User: A lone arginine stands out among the aromatic and small polar residues at this site on a nuclear transport factor 2 family protein from Hyphobacterium. Here is that protein and a minibinder designed against it.

Target: MKLLFSGLLFCLGCLWADTLAQDSTPSRQIADAWLTAYQAQDFDAARGLLTHESVFIDPTSFGRENFGEPINWTGADAIISGISSWGLAGAEYSFDRVYESPGRVIYDGSVLVTYQNGARYDFPIITIVTVADGHLVEHRDYTDFDGAVRLESN

Starting binder: MSEEKDYTLYYTASEKIRKKIKDKVEKFAEENGVEIFDIEKEDEDTDSISFAADKLNLQKLSGILMGMVMSELADEDDGEDLKINIKEVKQ

Folding the sequences together gives this model.
Amino acid sequence: MKLLFSGLLFCLGCLWADTLAQDSTPSRQIADAWLTAYQAQDFDAARGLLTHESVFIDPTSFGRENFGEPINWTGADAIISGISSWGLAGAEYSFDRVYESPGRVIYDGSVLVTYQNGARYDFPIITIVTVADGHLVEHRDYTDFDGAVRLESN
Amino acid sequence: MSEEKDYTLYYTASEKIRKKIKDKVEKFAEENGVEIFDIEKEDEDTDSISFAADKLNLQKLSGILMGMVMSELADEDDGEDLKINIKEVKQ
Repeated sequence: MKLLFSGLLFCLGCLWADTLAQDSTPSRQIADAWLTAYQAQDFDAARGLLTHESVFIDPTSFGRENFGEPINWTGADAIISGISSWGLAGAEYSFDRVYESPGRVIYDGSVLVTYQNGARYDFPIITIVTVADGHLVEHRDYTDFDGAVRLESN
Repeated sequence: MSEEKDYTLYYTASEKIRKKIKDKVEKFAEENGVEIFDIEKEDEDTDSISFAADKLNLQKLSGILMGMVMSELADEDDGEDLKINIKEVKQ
């Protein structure tokens, strides 16, 4: 048994090159589309990505004083109703890091939230988006509410 | 199939801020068909509003109150002393 293994070592280099050159994955594309709709407060686009089983949750909202009910919504109607109740004009993420695996994207950074009356806050945040079958499974926030910075109005 | 439950909103603040919260809750209730069945003064700086809501209306009200705190009440002198809690009324 000799001398049939020379071709196998060559294929490893090609796999790495293909991985580094690829565009965003299908999961990344769906997660980015959801986050774009959310940032724009585009509820028609957002609803197109939601199912009756989709979840929007922020565990850092649980048990907080001056917060009301925890953010934990299931289904397209509850999610759209909950987000719209905040009275946002929009949100702008700034990513320090983005991690992805099959079906999941982690957006690590901050979000600048603008209310319809012009009030603005910058929240340190980690947002984890889970997707499957072309839809949002879960939007999960870990928000540093105590580290939020109120910005000056222009 | 939405199940309605009874809740009480407790809010501790200045009289000015308590009036703003009460007005917002009453407007929400009118616009969404939510029954308010009790309004009480709990102590010197704390009032309460009791209402019947399903899960969707409870979540809407909670989001409206959060938005109000962040965008309308943040600049009030005593806004930092504001306390808001919603509790289910158990039988």

How do they meet?

Expert: All structures and binding changes here are computed by a predictive model, not measured. The binder's second helix lies along the target's Ala78, Ser81, Ser85 and Trp73, its loop residues Phe67 and Glu69, and its aromatic cluster of Tyr115, Tyr121 and Phe123. Binder Asp75 forms a salt bridge with that arginine, Arg150. Each variant is compared with the template, meaning the best design so far.

User: Binder Ser62 rests against target Glu69 and hydrogen-bonds to its backbone, while binder Ile86 only grazes it. Are S62N and I86R together expected to increase affinity?

Expert: No; little change is expected, so the template stays. Asn62 leans on target Phe67, Arg86 hydrogen-bonds to that residue's backbone, and binder Leu58 loses touch with Glu69. Gains and losses along this loop may cancel.

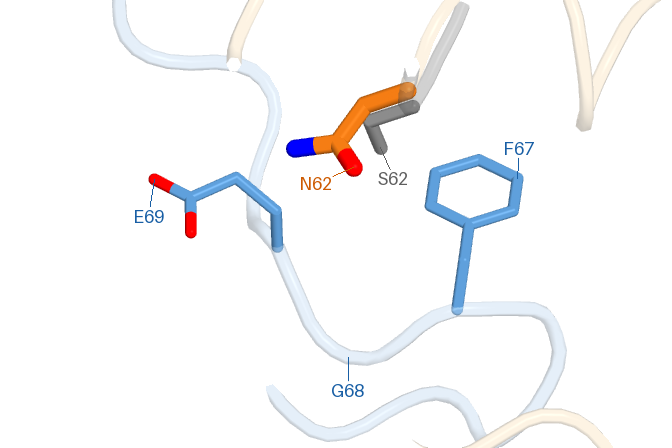
S62N beside target Phe67, Gly68 and Glu69, with the old side chain gray, the new one orange and target residues blue. Throughout, dashed lines are the polar contacts of just the one model drawn; the text counts only contacts that most of the models share.

User: Binder Met70 nestles among target Tyr115, Tyr121 and Phe123, and its backbone hydrogen-bonds to Tyr121. Would M70V strengthen the grip?

Expert: No, the predicted grip is far weaker, and the binder cannot be placed reliably. Short, branched valine probably cannot reach between the rings as flexible methionine does.

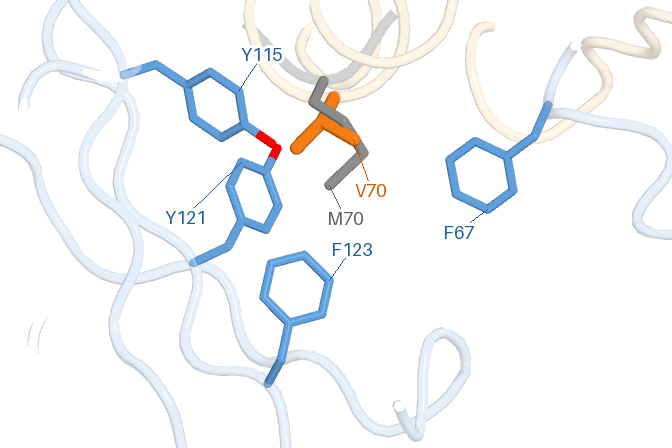
M70V with target Phe67, Tyr115, Tyr121 and Phe123.

User: Binder Leu58 contacts target Glu69. Binder Ser71 sits against target Tyr115, with a backbone hydrogen bond to Asn117. Would swapping in L58V and S71N be an upgrade?

Expert: No, a large predicted downgrade, with no trustworthy arrangement of the complex. Valine shortens the reach and asparagine adds bulk, but either swap could be responsible.

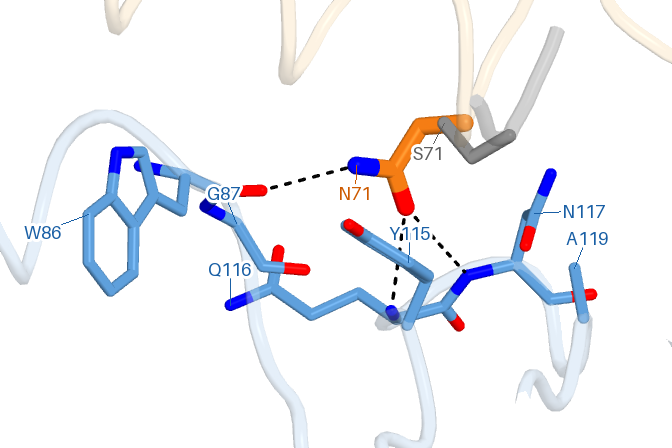
S71N among target residues including Trp86, Tyr115 and Asn117.

User: Is S71R alone, at that same contact with Tyr115 and Asn117, expected to raise affinity?

Expert: No; a steep decrease is expected, and the binder's position becomes uncertain. A spot where the backbone comes this close to the target may suit little serine better than long, charged arginine.

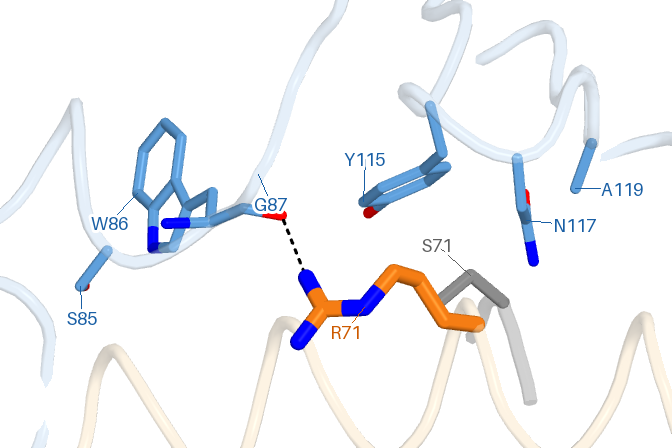
S71R with target Trp86, Tyr115, Asn117 and their neighbours.

User: Binder Gly63 skims target Ser85 and Trp86, and binder Glu72 brushes target Asn117. Would G63S with E72P tighten the hold?

Expert: No, the modelled hold is much weaker, without a dependable binding geometry. Serine could crowd the target and proline could distort the helix; the pair does not separate these possibilities.

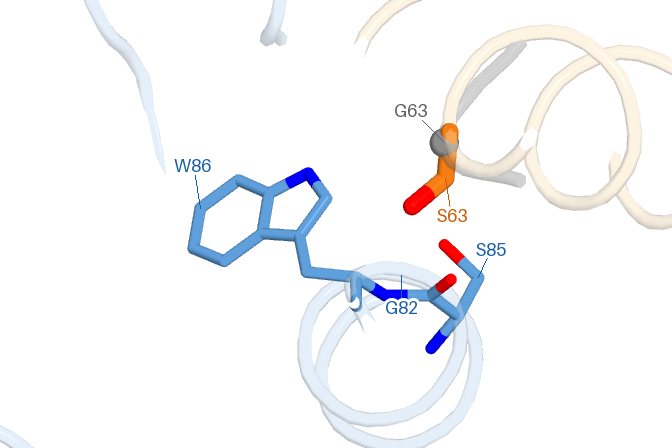
G63S overlaid on the earlier design's pose, near target Gly82, Ser85 and Trp86.

User: Suppose E72P goes in alone, replacing only that light touch on Asn117. Is that an upgrade?

Expert: No, a severe predicted downgrade, again with uncertain placement. This swap is sufficient by itself, leaving G63S unjudged. Proline lacks the backbone hydrogen a helix uses, though losing glutamate may also matter.

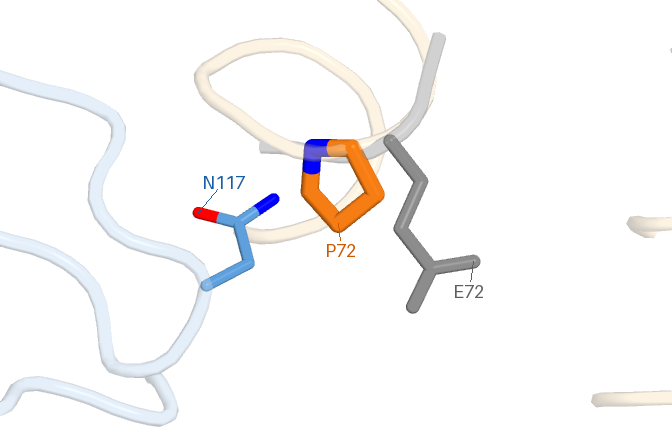
E72P near target Asn117.

User: Binder Gly67 makes faint contact with target Trp86 and Tyr115. Is G67D expected to increase affinity?

Expert: No; a large decrease is expected, and no credible complex emerges. Glycine probably lets the helix lie close to those rings, whereas aspartate would push bulk and charge between them.

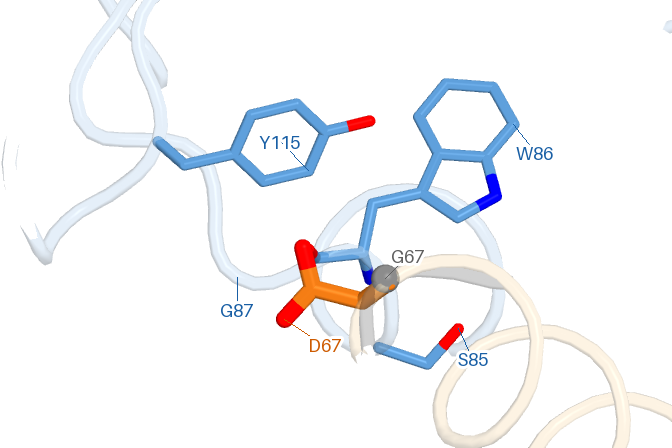
G67D superimposed on the earlier pose, with target Ser85, Trp86, Gly87 and Tyr115.

User: Binder Gln59 lies against target Trp73. Would Q59R strengthen the grip?

Expert: No, it greatly weakens predicted binding and leaves the docking unresolved. Arginine often stacks well on tryptophan, but its extra length or charge may not fit here.

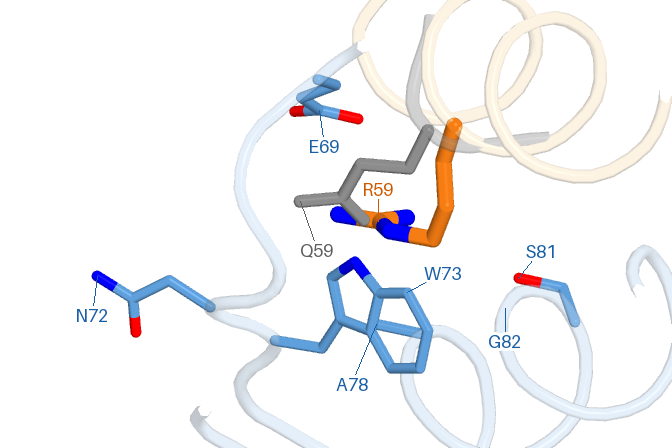
Q59R with target residues including Glu69, Trp73 and Ala78.

User: Back at binder Glu72, on the fringe of target Asn117, would E72H be an upgrade?

Expert: No, a major predicted downgrade, with no reliable pose. So proline's backbone effect cannot be the whole story at this position. Both replacements remove a negative charge and a good helix former, but the sparse contacts do not explain the loss.

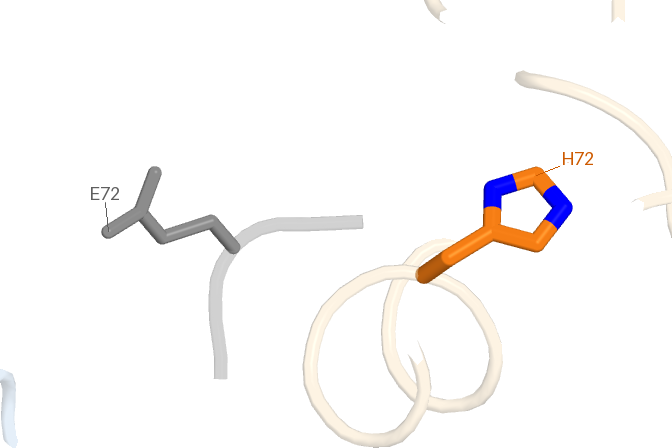
E72H laid onto the earlier pose, with no target residue near enough to draw.

User: Binder Lys60 rests on target Ser81. Is K60N expected to improve affinity?

Expert: Yes, an increase is expected, and this variant becomes the template. Asn60 lightly touches target Ser81, Gly82 and Ser85. A short, neutral amide may suit these small residues better than lysine's long, charged chain.

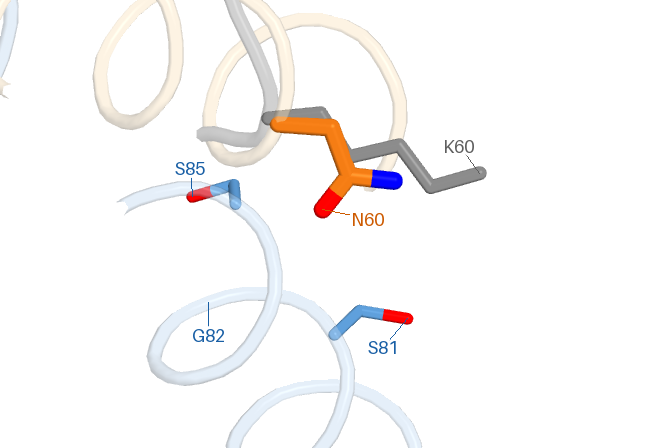
K60N facing target Ser81, Gly82 and Ser85.

User: Binder Ile64 presses against target Ser85. Would I64T firm up the grip?

Expert: Yes, it strengthens predicted binding and joins K60N in the template. Thr64 only grazes Ser85, while binder Leu56 regains contact with target Ala78. A smaller, more polar side chain may let the helix settle better.

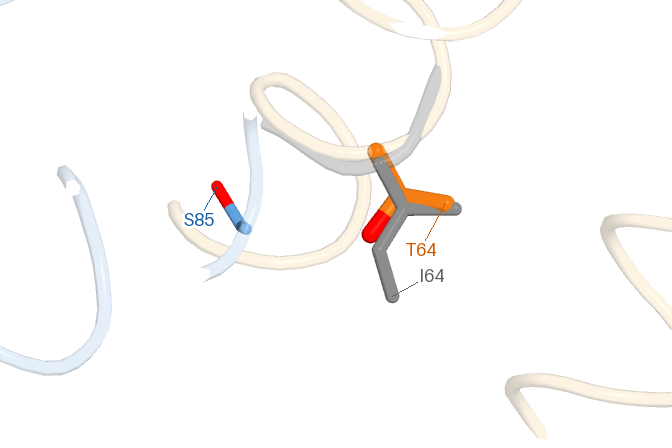
I64T beside target Ser85.

User: Binder Ser71 still meets target Tyr115 and Asn117. Suppose someone swapped in S71Q. An upgrade?

Expert: No, a predicted downgrade, so serine stays. Gln71 keeps the old contacts, also leans on Asn117 and adds a hydrogen bond to its backbone. The contacts alone do not explain the drop, but fitting a larger side chain may cost more than that bond returns.

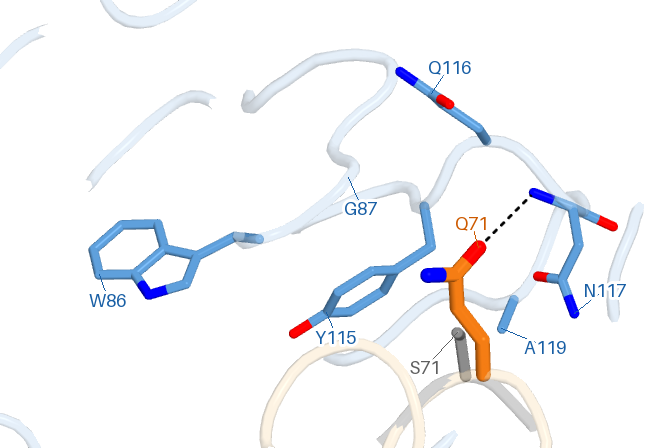
S71Q near target Trp86, Tyr115, Asn117 and Ala119.

User: Binder Val69 has no consistent target contact, and Ile84, on a binder strand, now just brushes target Asn66. Are V69A and I84H expected to increase affinity?

Expert: Yes, an increase is expected, and both enter the template. His84 lies against Asn66 and hydrogen-bonds to it through its own backbone, while Ala69 stays clear of the target. Binder Ala74 gains a backbone hydrogen bond to target Arg150, and binder Met70 loses target Phe123. Histidine may fit the loop better, or alanine may steady the helix; neither can be credited alone.

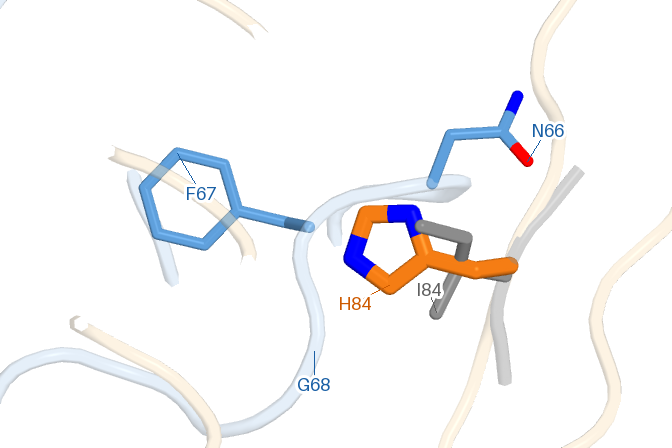
I84H with target Asn66, Phe67 and Gly68.

User: Binder Ser62 still contacts target Glu69 and bonds to its backbone. Would S62P strengthen the grip?

Expert: No, the computed grip is far weaker, with no convincing placement. The earlier Asn62 variant lost that bond at little cost, albeit alongside I86R, so proline disrupting the helix is the likelier cause.

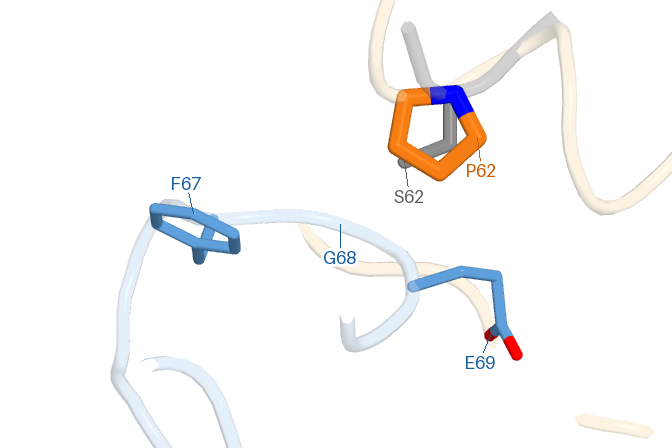
S62P overlaid on the earlier pose, beside target Phe67, Gly68 and Glu69.

User: Leu82, in a binder loop, now has only slight contact with target Asn66. Would L82N be an upgrade?

Expert: No, a large predicted downgrade, and the pose becomes doubtful. So faint a contact hardly accounts for that. Leucine may instead support the binder's own fold, a role polar asparagine would fill poorly.

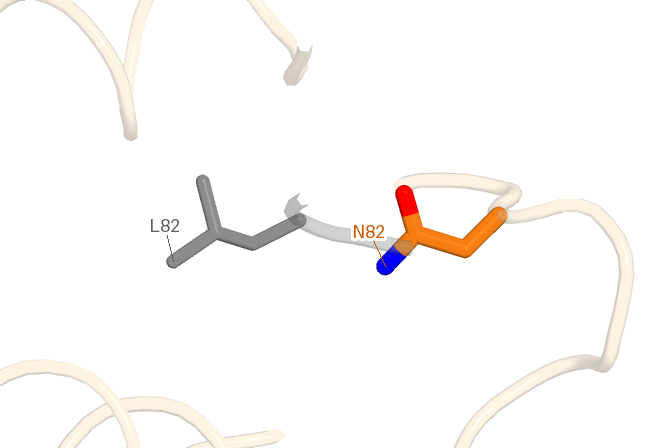
L82N superimposed on the earlier pose, with no target residue close enough to show.

User: Binder Met66 sits against target Phe67. Is M66W expected to raise affinity?

Expert: No; essentially no change is expected, and methionine stays. Trp66 keeps Phe67 and also reaches target Phe145. There seems to be room for a larger hydrophobic group, but no clear reward.

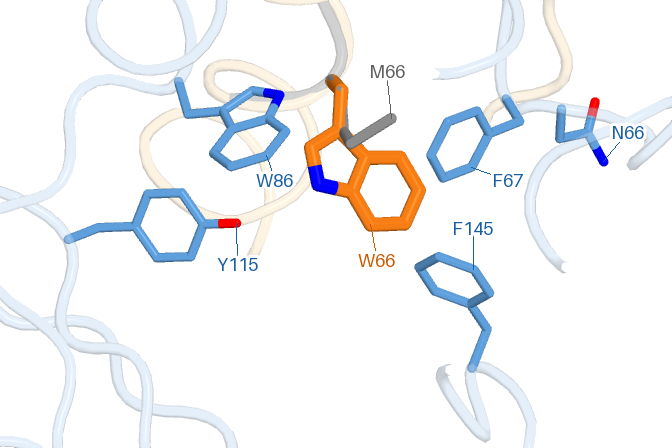
M66W with target residues including Phe67, Trp86 and Phe145.

User: Binder His84 has its side-chain contact and backbone bond with target Asn66. Would H84T tighten the hold?

Expert: No, it weakens the predicted hold. Thr84 hydrogen-bonds to the backbone of target Glu65 and Asn66 but no longer nestles against Asn66. Binder Lys83 also loses its packing with Asn66, and binder Ser62 its packing with Glu69. Histidine's broad ring may seat this loop better than branched threonine.

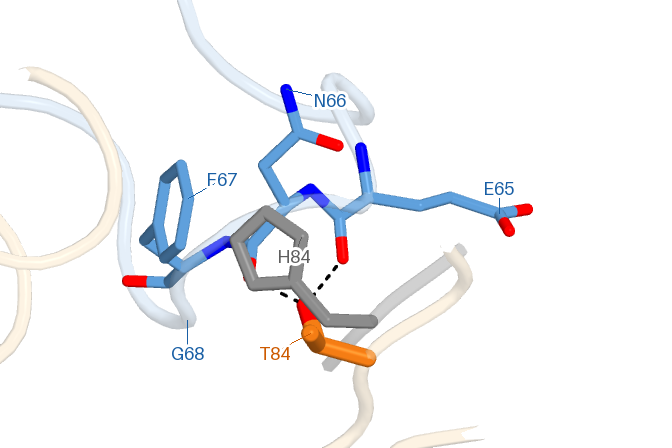
H84T beside target Glu65, Asn66, Phe67 and Gly68.

User: Which design comes out best overall?

Expert: The template carrying K60N, I64T, V69A and I84H. Its predicted binding is far better than the starting design's, and its interface is modelled with confidence.

Final binder: MSEEKDYTLYYTASEKIRKKIKDKVEKFAEENGVEIFDIEKEDEDTDSISFAADKLNLQNLSGTLMGMAMSELADEDDGEDLKHNIKEVKQ

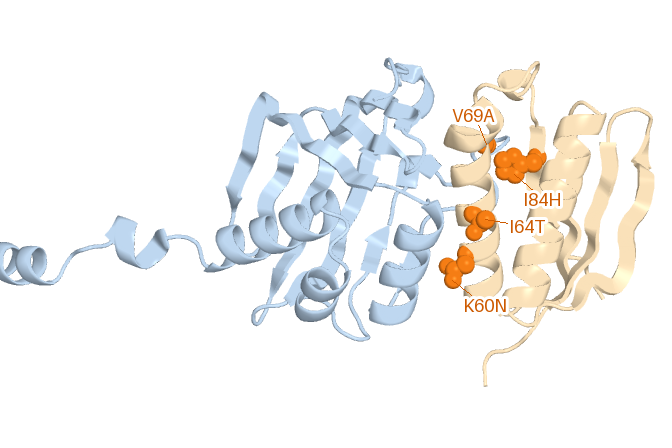
The final complex, with the target pale blue, the binder pale orange and side chains changed from the start as orange spheres.

User: What does this target want from a binder?

Expert: The predictions favor a close-fitting helix, with flexible, hydrophobic Met70 against target Tyr115 and Tyr121, and small Gly67 and Ser71 nearby. Facing the target's serines, they favor compact polar side chains: Thr64, and Asn60, which hydrogen-bonds to Ser81 in the final model. Binder Gln59 covers target Trp73 and bonds to the Ala78 backbone, with binder Leu56 also meeting Ala78.

Along the target's loop, binder Leu58 and Ser62 hold Glu69, Met66 or a tryptophan covers Phe67, and Lys83 and His84 meet Asn66, with histidine preferred over threonine. Target Arg150 engages binder Asp75 and the Ala74 backbone, though no swap tests those positions.

The predictions argue against proline in the helix, valine at binder position 70, arginine at 59, aspartate at 67 and larger side chains at 71. They also favor keeping binder Glu72 and Leu82 despite their scant contact with the target, and they do not reliably reward extra contacts or hydrogen bonds.